# A minibinder against a thioesterase domain-containing protein

The binder covers a surface near the start of the target chain, where an extended loop, a short helix and a pair of strands lie together. The target is a thioesterase domain-containing protein, and this patch mixes small nonpolar side chains with charged ones. All structures and binding effects described here are computed, not measured.

Target sequence: MTFREPVDLAALNAASRDTLIEHLGIVFTEAGDDWLRATMPVDARTRQPYGLLHGGASVVLAETLGSSAGNLCVDMSTQICVGLEINANHLRAATQGLVTGTARAVHVGRSTHVWDITIENPAGKRVCVSRLTLAVVARSNG

Starting binder, 92 residues: DDVLEKLLKSDSKSILERETYPGNIVADITFAKKGKKVKVTGYAYKKDDPKNTVKATVTGDVDNLKELEKKIFSFFFFFYFLILFYFSSKSQ

A model of the two together, with the target as the first chain:
Amino acid sequence: MTFREPVDLAALNAASRDTLIEHLGIVFTEAGDDWLRATMPVDARTRQPYGLLHGGASVVLAETLGSSAGNLCVDMSTQICVGLEINANHLRAATQGLVTGTARAVHVGRSTHVWDITIENPAGKRVCVSRLTLAVVARSNG
Amino acid sequence: DDVLEKLLKSDSKSILERETYPGNIVADITFAKKGKKVKVTGYAYKKDDPKNTVKATVTGDVDNLKELEKKIFSFFFFFYFLILFYFSSKSQ
């Protein structure tokens, strides 16, 4: 289970321009051979009405991480990963600062991926745990 | 520097360094290592005009650490001069 190439985090962040990813302040910061990491602020962009990090914003971070990691495992000239299912359990409130999400490969198959995502507050406490299932599909446009 | 030290202790790792400059300019630099090979790639752009992107890259080998460090130093010098030249001559 390895990414095809060393991860170019700057390219991932550049590709996030003018998207929901940039709008929420998500920044890819670090990667290994089979894991990908990003931060997201807890502020007006990501808070729910009572001042806590919105559970949906955490899911956007999780989906972003898992989908990006999955696409780093395929030849994107011929294939792309698409989301099939995501689940999340919200374990701890967050009110300020940055949360850090890490996606780790559980299964990287020919047609299906499973990624685990853990989101932590600055103290390293779990805020959200998530699992994303991706389908690997052919890109049409030859 | 601290990034290179972290990179050398891992068999495979990528680390982002982000800088911002006056004029809404973001400069992202990825330090990526797999095995003995290191690649440093920079992207710089204005947040309000991201289609005008400056890119530079350099590669090296950890078995030649002195040479790698020189390449990284030269890369930073070159890349930041490129940013100044490109975005200043574009009147911003």

The binder meets the target mainly through three strands and a loop. Each variant is compared with the baseline, the best design so far, and every replacement is in the binder.

## R18Y + Y43R + Y45L + P50E

Binder Arg18 rests on target Val27, Tyr43 covers target Ala10 and Ala11, and Tyr45 and Pro50 meet target Arg17. Computed binding goes down sharply. No reliable pose emerges, and the loss cannot be pinned on one replacement.

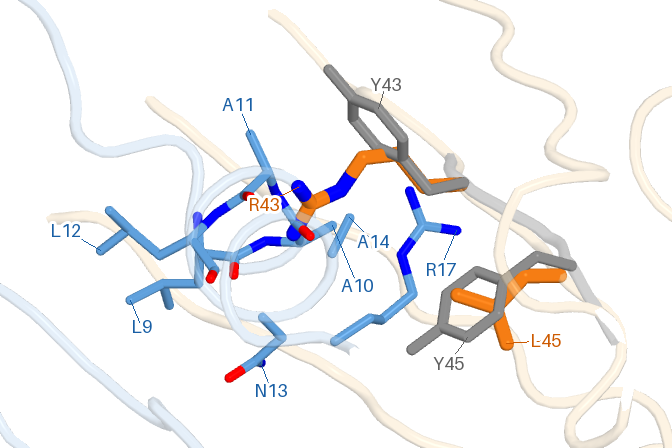
Y43R and Y45L laid onto the baseline pose near target Ala10, Ala11 and Arg17, with old side chains gray, new ones orange and target residues blue. Throughout, dashed lines are the polar contacts of just the one model drawn; the description keeps to bonds found in a majority of the models.

## T30I + K34Y + Y43L + T53N

Binder Thr30 hydrogen-bonds to target Asp8 and the backbone of Leu9 and Ala10. Lys34 touches target Pro6, Tyr43 covers the target's two alanines, and Thr53 bonds to target Arg17. The variant is far inferior by the computed score and has no dependable pose. Isoleucine cannot make threonine's side-chain hydrogen bonds, which may contribute.

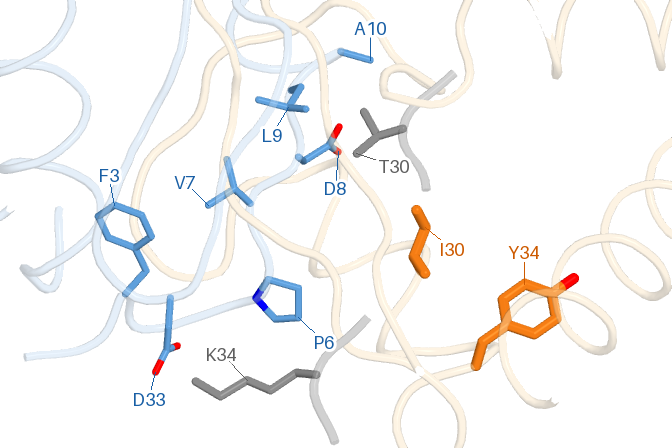
T30I and K34Y laid onto the baseline pose near target Pro6, Asp8 and Leu9.

## L16V + R18Y + Y45E + P50Y

Binder Leu16 contacts target Leu9, Ala10 and Thr29, pairing backbones with the last. Arg18 meets target Val27, while Tyr45 and Pro50 meet target Arg17. Computed binding drops steeply, leaving the placement uncertain. Both ends of the contact with that arginine and valine change together, so the cause is unresolved.

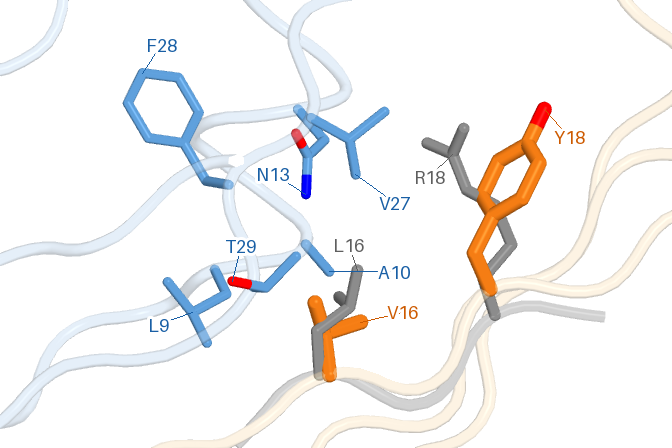
L16V and R18Y near target Leu9, Val27 and Thr29.

## L16N

Binder Leu16, on the first strand, now changes alone, from a side chain lying against target Leu9, Ala10 and Thr29. Computed binding goes up, and this becomes the baseline.

Asn16 keeps the Leu9 contact and the Thr29 backbone pairing but leaves Ala10. Target Glu30 trades its salt bridge with binder Lys13 for one with Lys6 and gains a hydrogen bond from Ser12, while binder Thr30 loses its bond to target Asp8. A small polar side chain may let the strand settle more favorably.

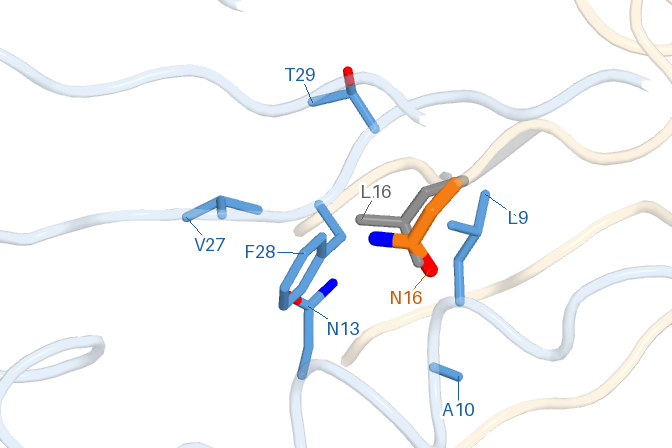
L16N near target Leu9, Ala10 and Thr29.

## K6S + K13E + K34G + P50I

Binder Lys6, Lys13 and Lys34 form salt bridges with target Glu30, Asp33 and Glu5, respectively, and Pro50 touches target Arg17. By the computed score the variant is much inferior, with no trustworthy pose. Removing these positive charges and adding a negative one probably suits such an acidic surface poorly.

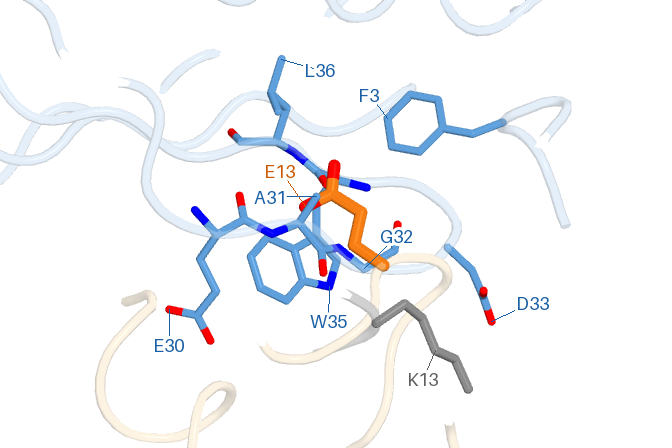
K13E laid onto the baseline pose near target Glu30, Gly32 and Asp33.

## T20Y

Binder Thr20, on the first strand, has no lasting target contact. Computed binding is essentially unchanged, and the baseline stays. Tyrosine finds no steady partner either, which likely explains the indifference.

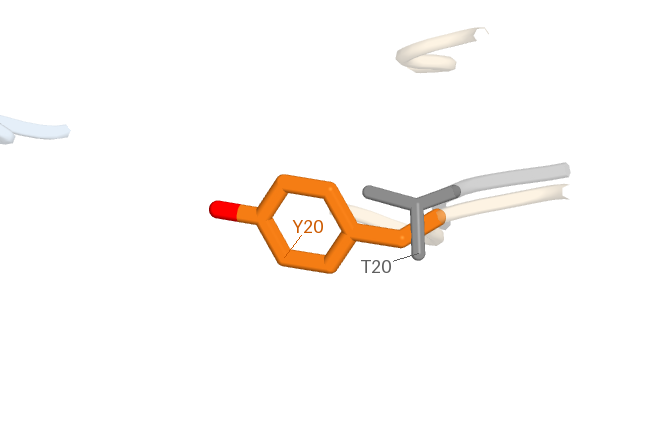
T20Y, with no target residue close enough to draw.

## S12A + T30N + K34R + P50S

Binder Ser12 bonds to target Glu30 and touches Trp35. Thr30 bonds to the target Ala10 backbone, Lys34 pairs with target Glu5, and Pro50 touches target Arg17. This variant is superior by the computed score, and all four replacements carry forward.

Asn30 bonds to the backbone of target Val7 and Leu9, as suits an amide beside an exposed loop. Ala12 keeps only the Trp35 contact, and Arg34 preserves the salt bridge. Ser50 only grazes the target, but the backbones of binder Asp49 and Asn52 now bond to target Arg17. No single replacement can take the credit.

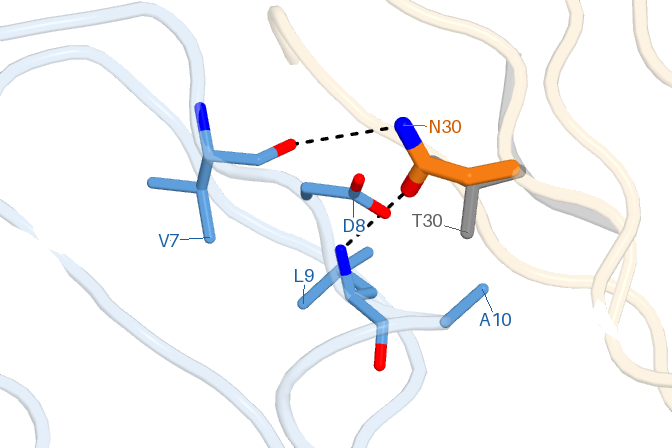
T30N beside target Val7, Asp8, Leu9 and Ala10.

## S14Y + R18W + D28I + R34N

Binder Ser14 bonds to the backbone of target Val7 and Ala31. Arg18 touches target Val27, Asp28 meets target Ala10 and Asn13, and Arg34 pairs with target Glu5. Computed binding falls heavily, and no convincing pose remains. Crowding by the aromatic rings is one possible cause.

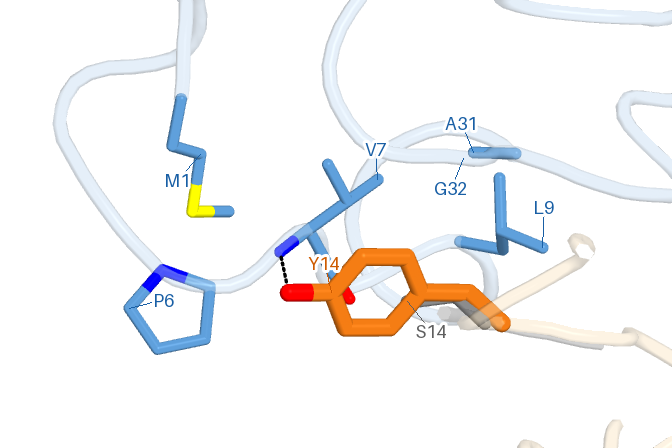
S14Y near target Val7, Leu9 and Ala31.

## N16D

Binder Asn16 touches target Leu9 and pairs backbones with target Thr29. Computed binding goes far down, without a reliable pose. Aspartate is almost the same shape, and both leucine and asparagine are accommodated here, so the likely problem is a negative charge partly buried against the target's leucine.

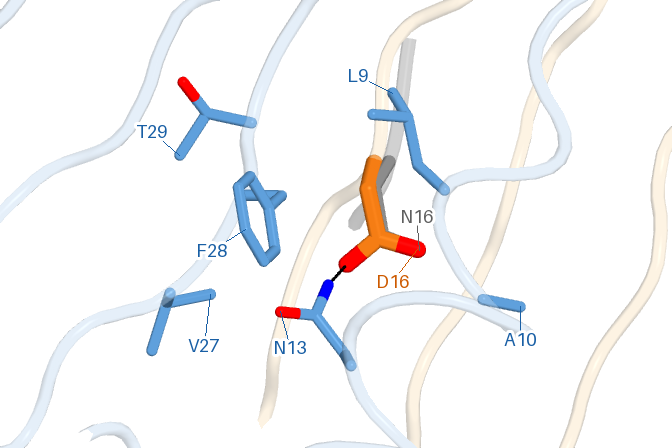
N16D near target Leu9 and Thr29.

## K13L + N16D + N30H + Y43F

Binder Lys13 lies against target Gly32 and Asp33, Asn16 against target Leu9 and Thr29. Asn30 bonds to the target's loop backbone, and Tyr43 to target Asp8. The computed score marks this variant as far inferior, and its placement is uncertain. N16D alone does similar damage, so little is learned about the others.

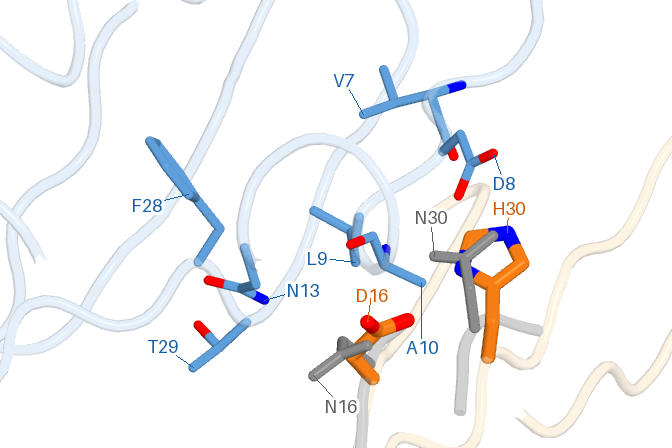
N16D and N30H near target Val7, Leu9 and Thr29.

## A12S + N30T + S50P + F76K

Three positions revert: binder Ala12 touches target Trp35, Asn30 bonds to the target's loop backbone, and Ser50 brushes target Arg17. Phe76, in the second helix, has no steady target contact. Computed binding holds about level, so the baseline stands.

Ser12 again bonds to target Glu30, Thr30 to the target Ala10 backbone, and the Pro50 backbone to target Arg17. The two sets of hydrogen bonds appear roughly interchangeable, although F76K clouds the comparison.

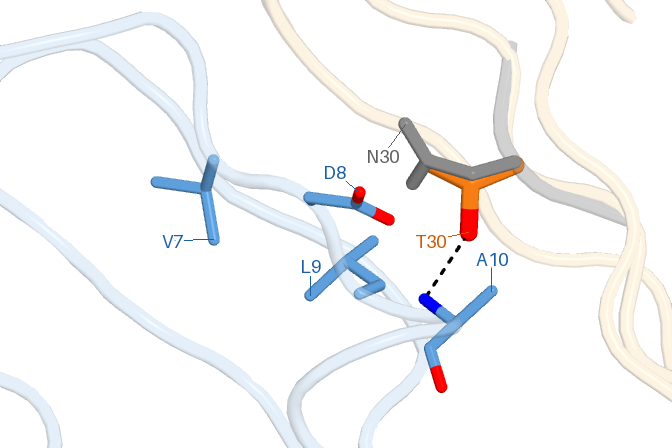
N30T beside target Val7, Asp8, Leu9 and Ala10.

## D48G + E69R + F85K + S89L

Binder Asp48 sits in a loop close to the like charges of target Asp18 and Glu22. Glu69, Phe85 and Ser89 have no lasting target contact. Computed binding goes up, and the whole set enters the baseline.

The Gly48 backbone bonds to target Glu22, and binder Tyr43 gains contact with target Ala14. The other new residues stay off the interface. Relief of charge repulsion is a plausible reason, though D48G is never tested alone.

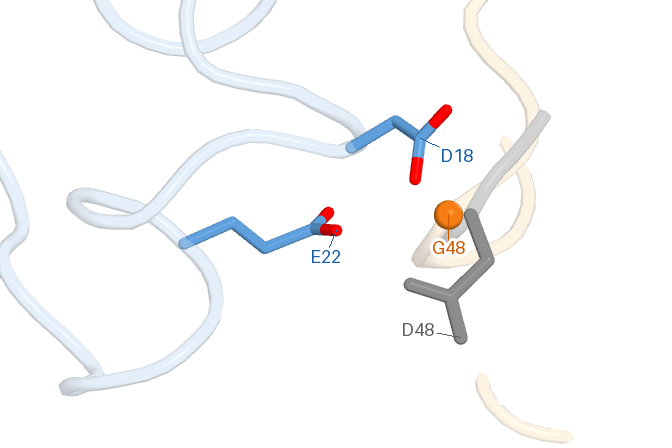
D48G near target Asp18 and Glu22.

## T41S

Binder Thr41, on the third strand, just brushes target Asp8 and Ala10. The computed score hardly moves, and threonine is kept. Serine is equally peripheral, so the lost methyl group seems unimportant, even though binder Tyr43 gains a bond to target Asp8.

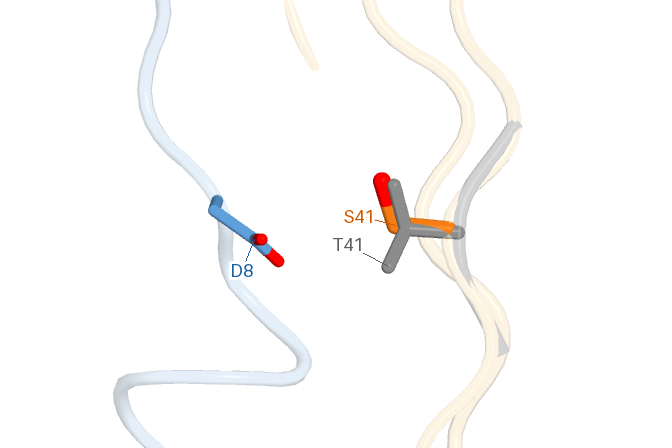
T41S near target Asp8.

## S14R

Binder Ser14 nestles against target Val7 and Leu9, bonding to the backbone of Val7 and Ala31. Computed binding goes down markedly. Arg14 keeps these contacts and reaches target Pro6, but binder Lys13, Asp28 and Asn30 lose interactions with target Asp33, Ala10 and Val7, respectively. A large side chain probably disturbs the surrounding fit.

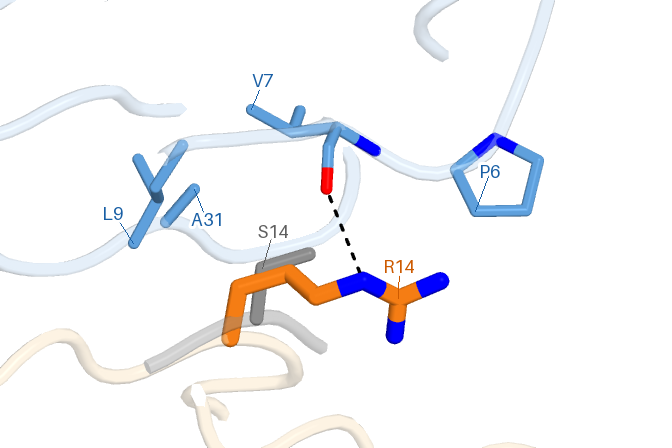
S14R near target Pro6, Val7, Leu9 and Ala31.

## R18K

Binder Arg18 rests on target Val27. Despite the conserved charge, lysine is far inferior by the computed score. It still touches Val27, but the bonds from binder Gly48 to target Glu22 and from binder Asn52 to target Arg17 disappear while others form. These contacts do not clearly explain so large a loss.

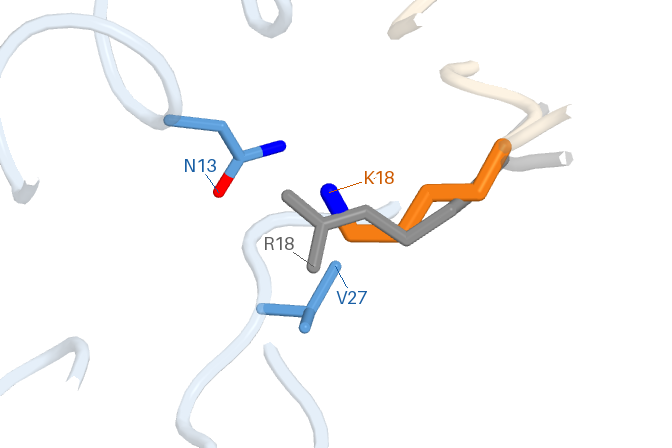
R18K near target Asn13 and Val27.

## I15V + D28S + K33V + R34Q

Binder Ile15 touches target Glu30, and Asp28 meets target Ala10 and Asn13. Lys33 grazes target Pro6, while Arg34 pairs with target Glu5. Computed binding suffers a large drop. The contacts with Glu30 and Asn13 and the Glu5 salt bridge go, as does the bond from binder Gly48 to target Glu22. Several small losses may add up.

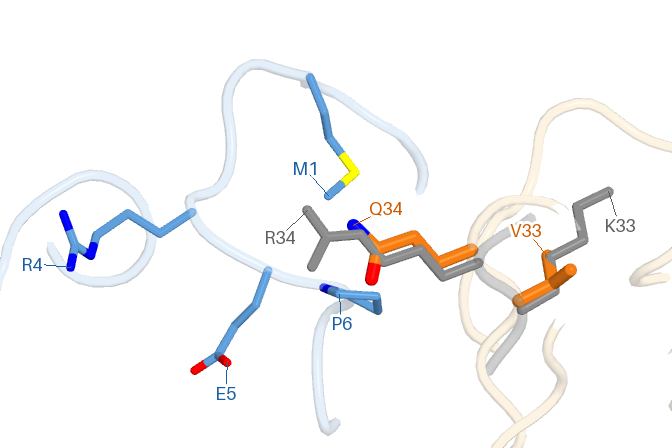
R34Q and K33V near target Glu5 and Pro6.

## R34V

Binder Arg34 touches target Pro6 and forms a salt bridge with target Glu5. Computed binding stays much the same, and the baseline keeps arginine. Val34 retains the Pro6 contact, and binder Asp11 gains a bond to target Trp35. The salt bridge thus looks dispensable, and its loss alone is unlikely to explain the previous variant.

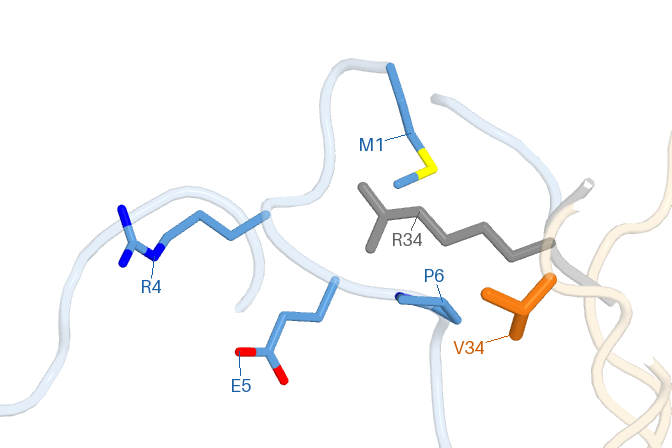
R34V near target Glu5 and Pro6.

## D11K + T41S + Y43K + T53R

Binder Asp11 touches target Trp35, Thr41 brushes target Asp8, Tyr43 covers target Ala10, Ala11 and Ala14, and Thr53 bonds to target Arg17. The result is much inferior by the computed score.

Lys11 only skims the target, Lys43 misses Ala14, and Arg53 has no steady partner, perhaps repelled by the target's arginine. T41S is neutral alone, which points toward the other three.

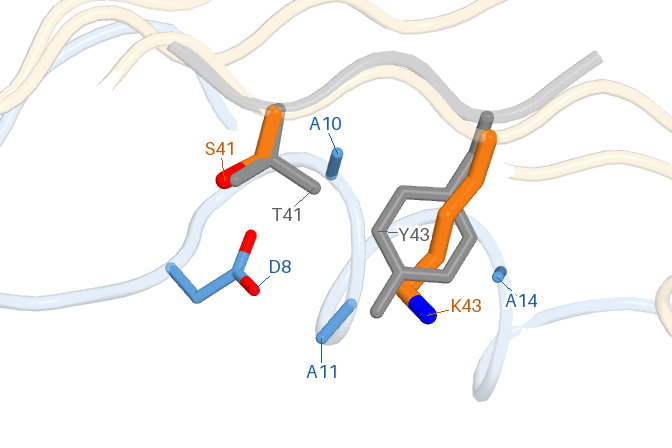
Y43K and T41S near target Asp8, Ala10, Ala11 and Ala14.

## A12D + K13Y + R34K + Y43R

Binder Ala12 touches target Trp35, and Lys13 pairs backbones with target Ala31. Arg34 meets target Glu5, and Tyr43 covers the target's helical alanines. Computed binding goes down steeply. The binder adopts a different pose, with Tyr13 bonding to the target Gly83 backbone and the other new residues making no steady contact. Together the replacements apparently undo the original fit.

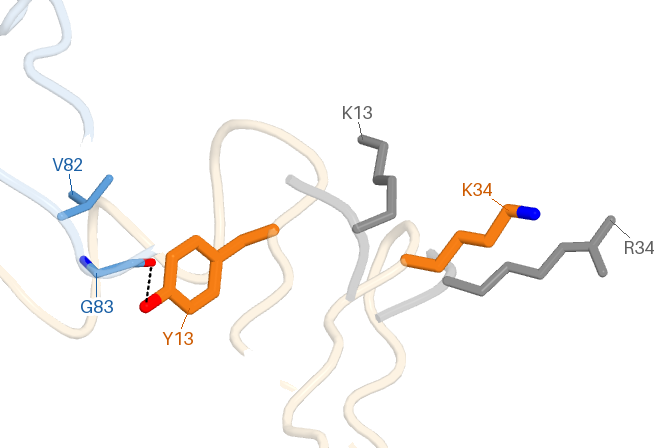
K13Y and R34K, with the old binder laid onto the new pose, near target Val82 and Gly83.

## The final design

The best design combines L16N, S12A + T30N + K34R + P50S, and D48G + E69R + F85K + S89L. It is far superior to the start by the computed score, and its interface is predicted with confidence.

Final sequence: DDVLEKLLKSDAKSINERETYPGNIVADINFAKRGKKVKVTGYAYKKGDSKNTVKATVTGDVDNLKELRKKIFSFFFFFYFLILKYFSLKSQ

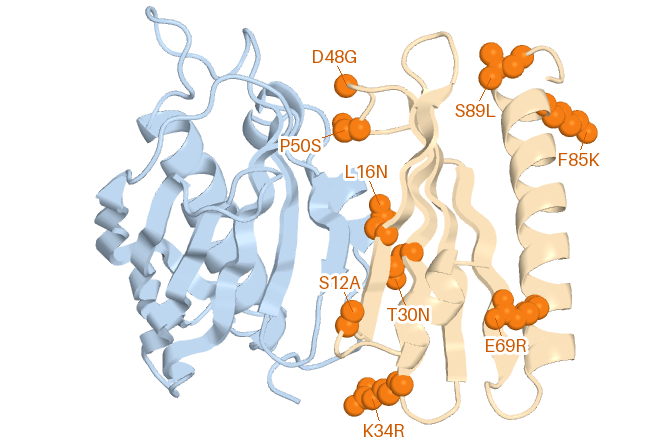
The final complex, with the target pale blue, the binder pale orange and side chains that differ from the start as orange spheres.

## What this target wants

The predictions favor a first binder strand that pairs backbones with target Thr29 and Ala31 through positions 13, 14 and 16. They prefer small Ser14, neutral polar Asn16, and arginine at 18 against target Val27. Binder position 30 suits asparagine or threonine, which can hydrogen-bond to the target's loop backbone.

Binder Tyr43 and Tyr45 cover the target's short helix, while Thr53 and the nearby loop backbone hold target Arg17. Keeping them appears sensible, although the evidence comes only from combined replacements. So does the case for Lys6 opposite target Glu30 and for glycine at 48 beside target Asp18 and Glu22. Binder positions 20, 34 and 41 tolerate the single replacements tried.

The predictions argue most directly against bulk at binder position 14, negative charge at 16 and lysine at 18. More tentatively, they discourage acidic side chains facing the target's own acidic residues.